The target was a bacterial YdhG-like domain-containing protein.

Target sequence: MTADEVDAYLALLEEPKKSTLEALRRSILEVVPDAQECISYGMPAFRVGGKVVAGFAAFTNHLAYLPHSGTVLADLGDALEDYEHTSGSLHFAVDQPLPDELVRRLVEAKLARLG

Starting binder: MNLKGLSLDDQVAEVFDEIAMMLDVIEEEDEEKYEKKKEEFIKDFKEVMKKVDKKKFKKKLKKKYRDFKKKVKKLKGRQRKFAEEILKILKEVQ

All structures and outcomes here were computed, and none was measured in an experiment.

Step 1 made the substitutions N2Q and M22Y. Binder N2, in the N-terminal loop, had hydrogen-bonded to the backbone of target G50 and touched K51, while M22 in helix 1 lay against target Y41. The variant greatly underperformed the starting design in silico. Y22 reached target Y41 and M43, but Q2 only grazed the surface, and binder K4 and D30 lost hydrogen bonds to the target, which may have outweighed the gain.

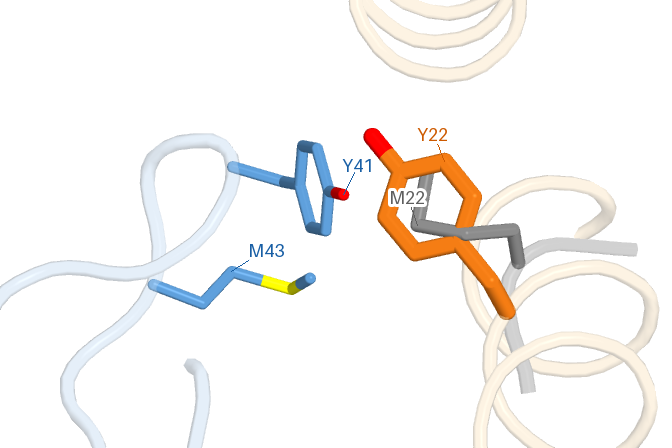
M22Y beside target Y41 and M43, with the old side chain gray, the new one orange and target residues blue. Throughout, dashed lines are the polar contacts of just the one model drawn; the text goes by what most predictions agree on, which may be fewer bonds.

Step 2 returned to the starting design with E40K and L61Y. E40 in helix 2 had rested on target Y41, and L61 in helix 3 had no lasting target contact. This variant was expected to be a stronger binder and became the incumbent, the base for further substitutions. K40 still met target Y41, and Y61 stayed off the interface. The pose shifted, trading hydrogen bonds at binder M1 and N2 for a possibly helpful salt bridge between binder D10 and target K51.

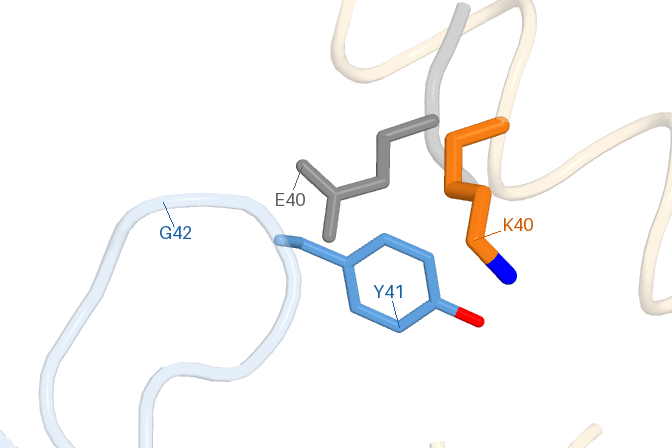
E40K beside target Y41 and G42.

Step 3 tried V25A and K37N. V25 in helix 1 had nestled against target M43 and F59, while K37 in helix 2 touched target M43 and hydrogen-bonded to the Y41 backbone. In silico, the pair underperformed the incumbent by far. No reliable placement emerged, perhaps because both shorter side chains gave up contact around target M43.

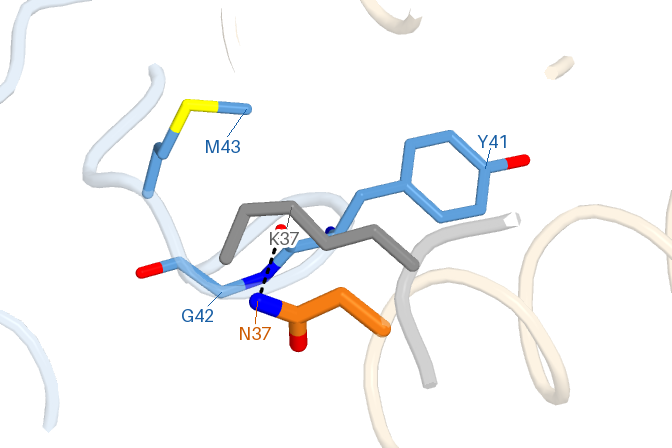
K37N near target Y41, G42 and M43.

Step 4 placed D17T and A20S in helix 1. D17 had touched target S69 and formed a salt bridge with K110, and A20 sat against target S87. A much weaker binder was expected. The complex could not be modelled with confidence, so the missing charge was only a candidate explanation.

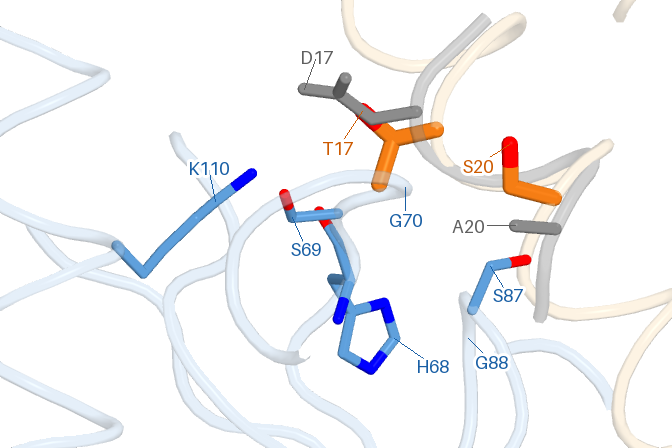
D17T and A20S laid onto the earlier pose, near target S69, S87 and K110.

Step 5 combined L8I and E28Y, both in helix 1. L8 had made no persistent target contact, whereas E28 touched target F59 and hydrogen-bonded to H62. The variant outperformed the incumbent in silico, and both substitutions were kept. I8 remained out of contact, Y28 lay against target F59, H62 and H91, and binder E29 also reached F59. An aromatic ring plausibly suited this cluster of rings, although E28Y was not tested alone.

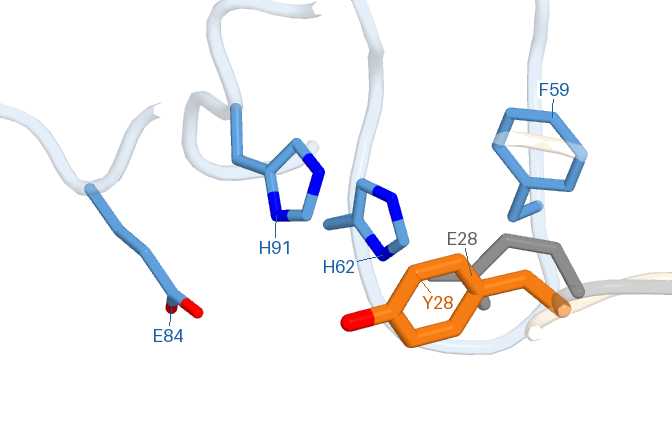
E28Y among target F59, H62 and H91.

Step 6 introduced E18Y and Y28D. E18 in helix 1 had hydrogen-bonded to target H68, and Y28 occupied the ring cluster. The result was expected to bind far more weakly. Y18 touched target Y41 and H68, and D28 hydrogen-bonded to target H62 and H91, but the pose moved and binder D10 lost its salt bridge. The new hydrogen bonds apparently did not compensate.

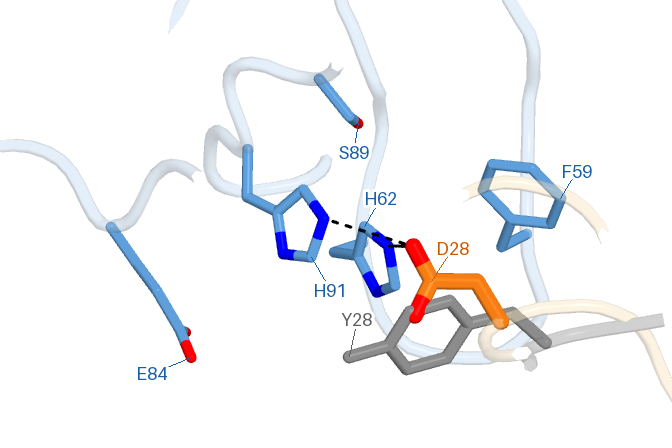
Y28D facing target F59, H62 and H91.

Step 7 made M1S and F41I, where the binder's first residue and its helix 2 phenylalanine had both leaned on target Y41. It underperformed heavily in silico. S1 lost steady contact while I41 kept it, so less nonpolar cover for that tyrosine was a possible cause, though binder E18 and M22 now touched it.

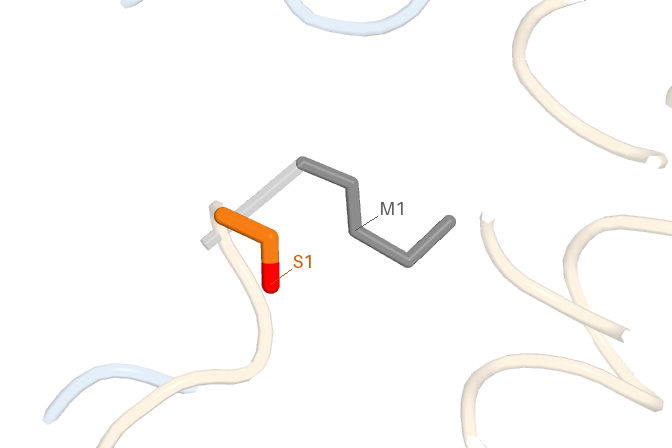
M1S with the old binder laid onto the new pose and no target residue near enough to draw.

Step 8 paired L3F with A20G. Loop residue L3 had only brushed target R47, and A20 contacted target S87. The expectation was a weaker binder. F3 found no stable partner, and G20 merely skimmed target S87 and G88. Glycine may have both removed a useful methyl group and loosened the helix.

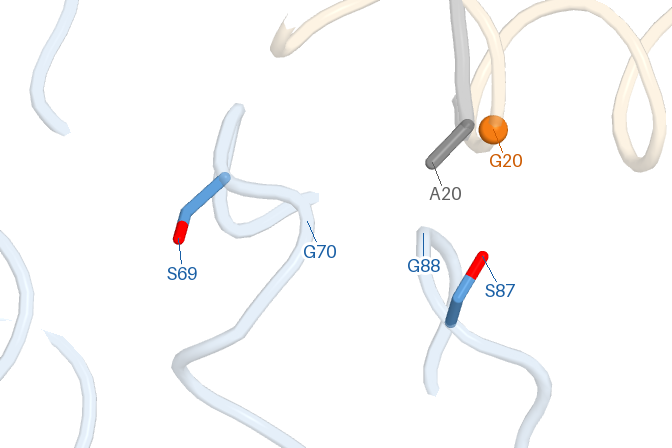
A20G near target S87 and G88.

Step 9 tested D24A and F41N. D24 in helix 1 had touched target T86 and hydrogen-bonded to S89 and H91, while binder F41 met target Y41. The design underperformed severely in silico. It had no dependable pose, possibly because a polar anchor and an aromatic contact were removed together.

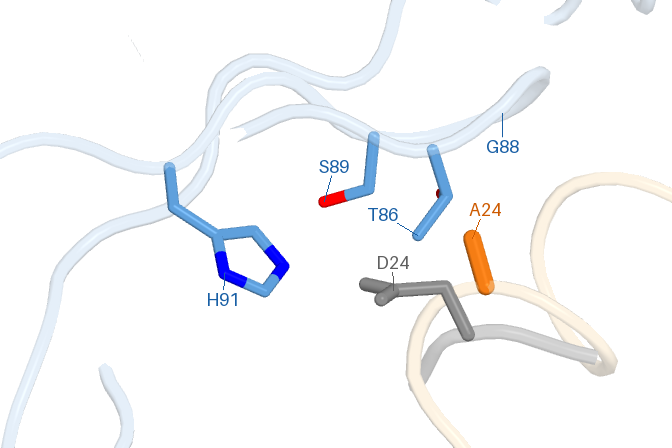
D24A laid onto the earlier pose, near target T86, S89 and H91.

Step 10 brought E18K and E29F. E18 had bonded to target H68, and E29, in the loop after helix 1, touched target F59. This was expected to be a far weaker binder. F29 contacted target M43 and F59, and K18 kept the hydrogen bond but sat near target K110. Repulsion between the lysines may have contributed, as the pose shifted and the binder's D10 salt bridge broke.

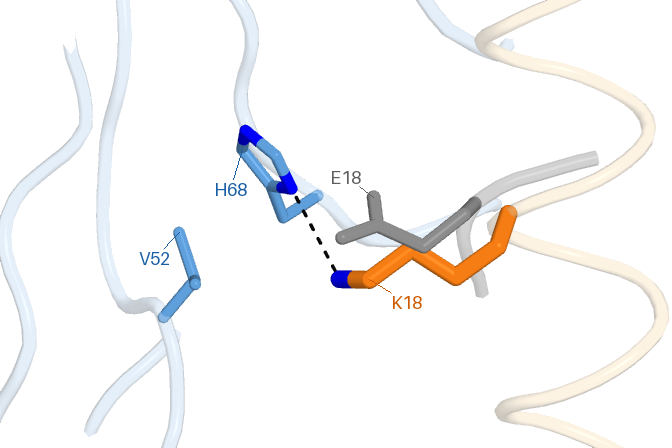
E18K near target V52 and H68.

Step 11 made N2K and D17A. N2 had been just within reach of target R47 and G50, while D17 paired with target K110. The variant underperformed by a wide margin in silico. In a changed pose, K2 formed a salt bridge with target E84 and A17 met target M43, suggesting that the binder had slipped from its earlier alignment.

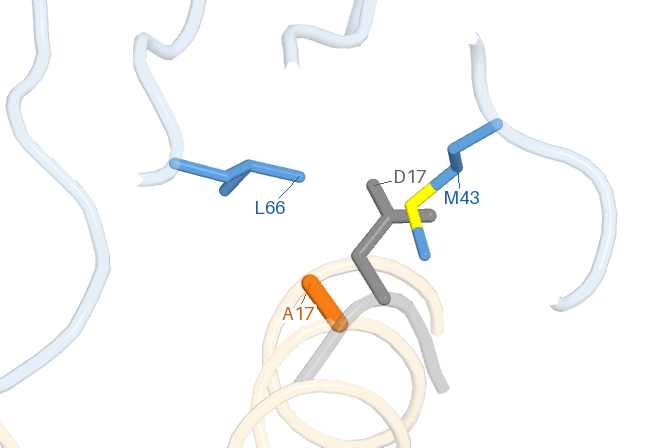
D17A near target M43 and L66, with the old binder laid onto the new pose.

Step 12 altered neighbours with D24N and V25M. D24 had bonded to target S89 and H91, and V25 sat against target M43 and F59. Much weaker binding was expected. The binder's position was uncertain, leaving lost charge and crowding by methionine as guesses.

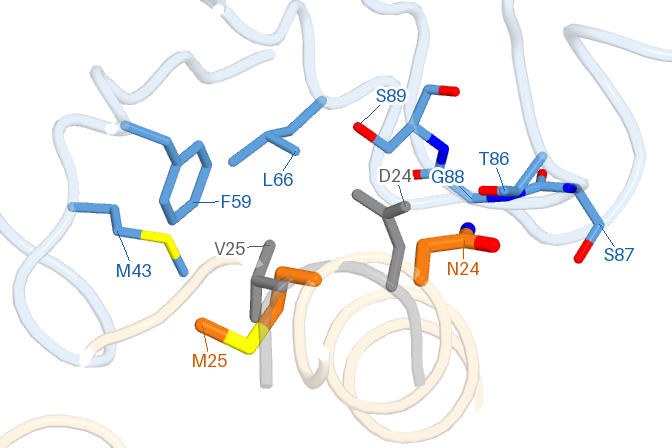
D24N and V25M laid onto the earlier pose, near target M43, F59 and S89.

Step 13 tried M21I and D24Q. M21 in helix 1 had lain across target M43, L66 and H68, a turn away from D24 and its bonds to target S89 and H91. The pair strongly underperformed in silico. I21 exchanged target M43 for P67 and G88, and Q24 bonded to target T86 instead. A branched residue and a longer amide probably fitted these sites less closely.

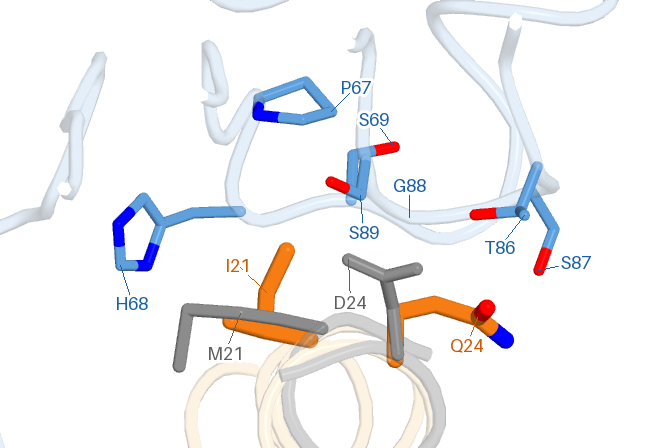
D24Q and M21I near target P67, H68, T86 and S89.

Step 14 combined D17S and A20S, where D17 had engaged target S69 and K110, and A20 target S87. It was expected to be a weaker binder. S17 hydrogen-bonded to the target's S69 backbone and S20 to target T86, but the pose shifted. Losing the salt bridges to target K110 and K51 may have cost more than a new one to R113 returned.

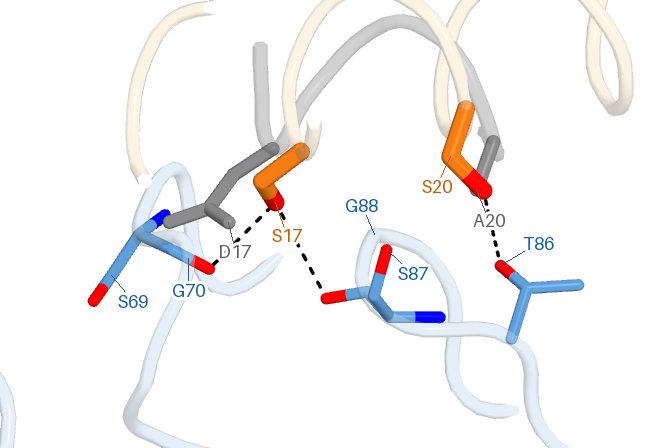
D17S and A20S near target S69, T86 and S87, with the old binder laid onto the new pose.

Step 15 introduced A20L and D24G, whose original residues had faced the target loop from T86 to S89. In silico it underperformed markedly. L20 scarcely reached target S87, and G24 held no steady contact, so the helix had probably lost much of its grip on this loop.

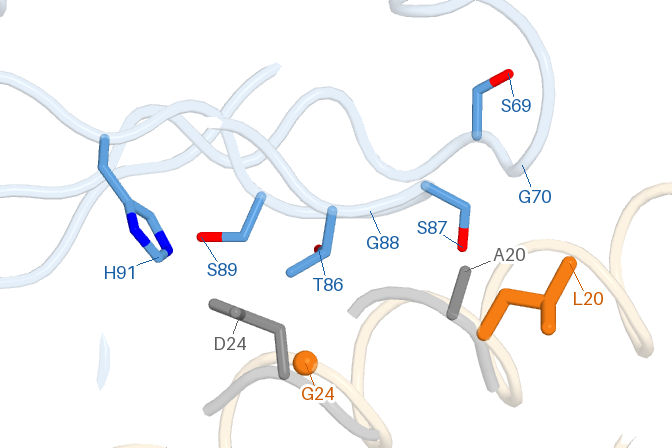
D24G and A20L opposite target T86, S87, S89 and H91.

Step 16 made V25E and Y28E. V25 had contacted target M43 and F59, and Y28 the ring cluster. A far weaker binder was predicted. E25 kept the same neighbours, but E28 did not reach target H91, and binder D24 traded its side-chain partners for the target's backbone. Placing a charge against the nonpolar patch was probably costly.

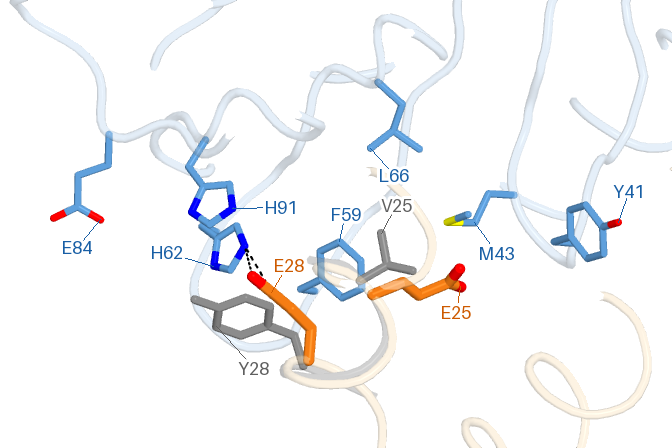
Y28E and V25E near target M43, F59, H62 and H91.

Step 17 tested A20N and D24N, where A20 had touched target S87 and D24 bonded to target S89 and H91. The variant greatly underperformed in silico. Yet N24 retained those bonds, and N20 bonded to target S87. These local contacts did not explain the result, though the missing charge or losses at binder V25 and K37 might have mattered.

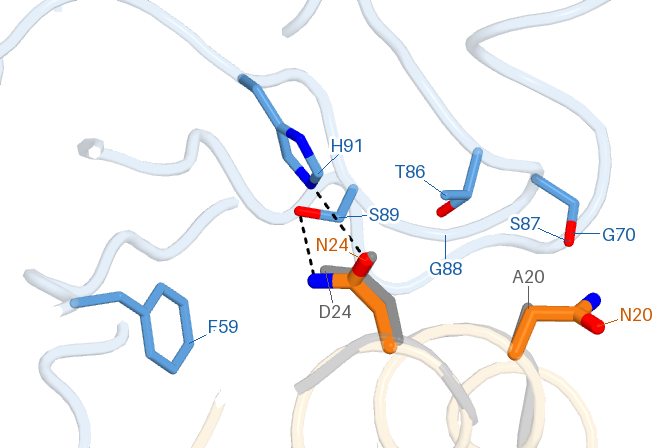
D24N and A20N near target S87, S89 and H91.

Step 18 paired Y28R with F41D. Y28 had lain against target F59, H62 and H91, and binder F41 against target Y41. The design was expected to bind much more weakly. No trustworthy pose was found, plausibly because charged groups had replaced both aromatic rings.

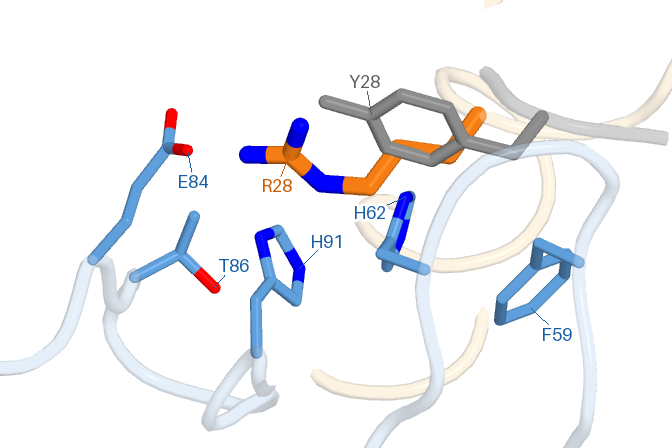
Y28R near target F59, H62 and H91.

Step 19 made E18I and E29L. E18 had hydrogen-bonded to target H68, and E29 touched target F59. The variant performed about level with the incumbent in silico and was not kept. I18 contacted target Y41 instead, and L29 stayed on target F59, suggesting that the hydrogen bond was replaceable.

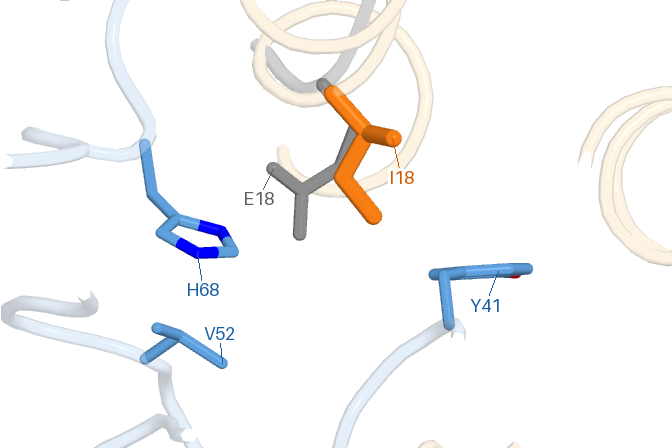
E18I near target Y41, V52 and H68.

The best design was therefore the one from step 5, carrying L8I, E28Y, E40K and L61Y. Its interface was confidently modelled, and it was expected to be a far stronger binder than the starting design.

Final binder: MNLKGLSIDDQVAEVFDEIAMMLDVIEYEDEEKYEKKKEKFIKDFKEVMKKVDKKKFKKKYKKKYRDFKKKVKKLKGRQRKFAEEILKILKEVQ

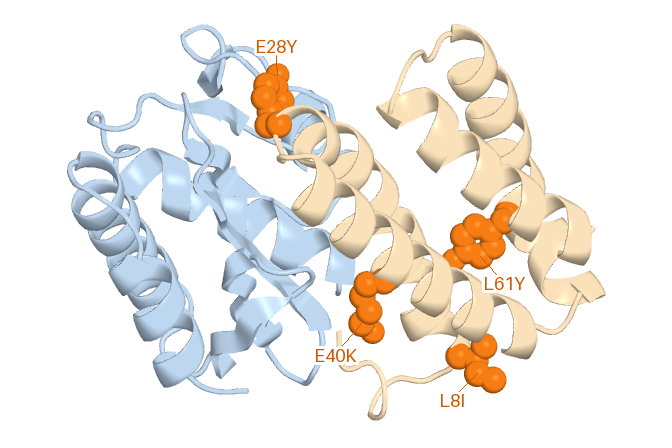
The final complex, with the target pale blue, the binder pale orange and side chains that differ from the start as orange spheres.

The predictions favored a binder whose helix 1 matched alternating polar and nonpolar patches. Acidic D10, E14 and D17 paired with target K51, R47 and K110, small A20 fitted against target S87, and D24 hydrogen-bonded to target S89 and H91. Nonpolar M21 and V25 covered target M43, L66 and F59, while aromatic Y28 joined target F59, H62 and H91. From helix 2, K37, K40, aromatic F41 and D44 surrounded target Y41.

Because substitutions came in pairs, each position's role remained an inference. Still, every variant that replaced binder D24, V25, Y28 or F41 fared far worse, even with asparagine at 24, and every change at D17 or A20 accompanied a loss. Binder positions 18 and 29 tolerated isoleucine and leucine together. The predictions thus favored keeping the aspartates and aromatic rings, and avoiding a charge against the target's nonpolar patch or a lysine near its K110.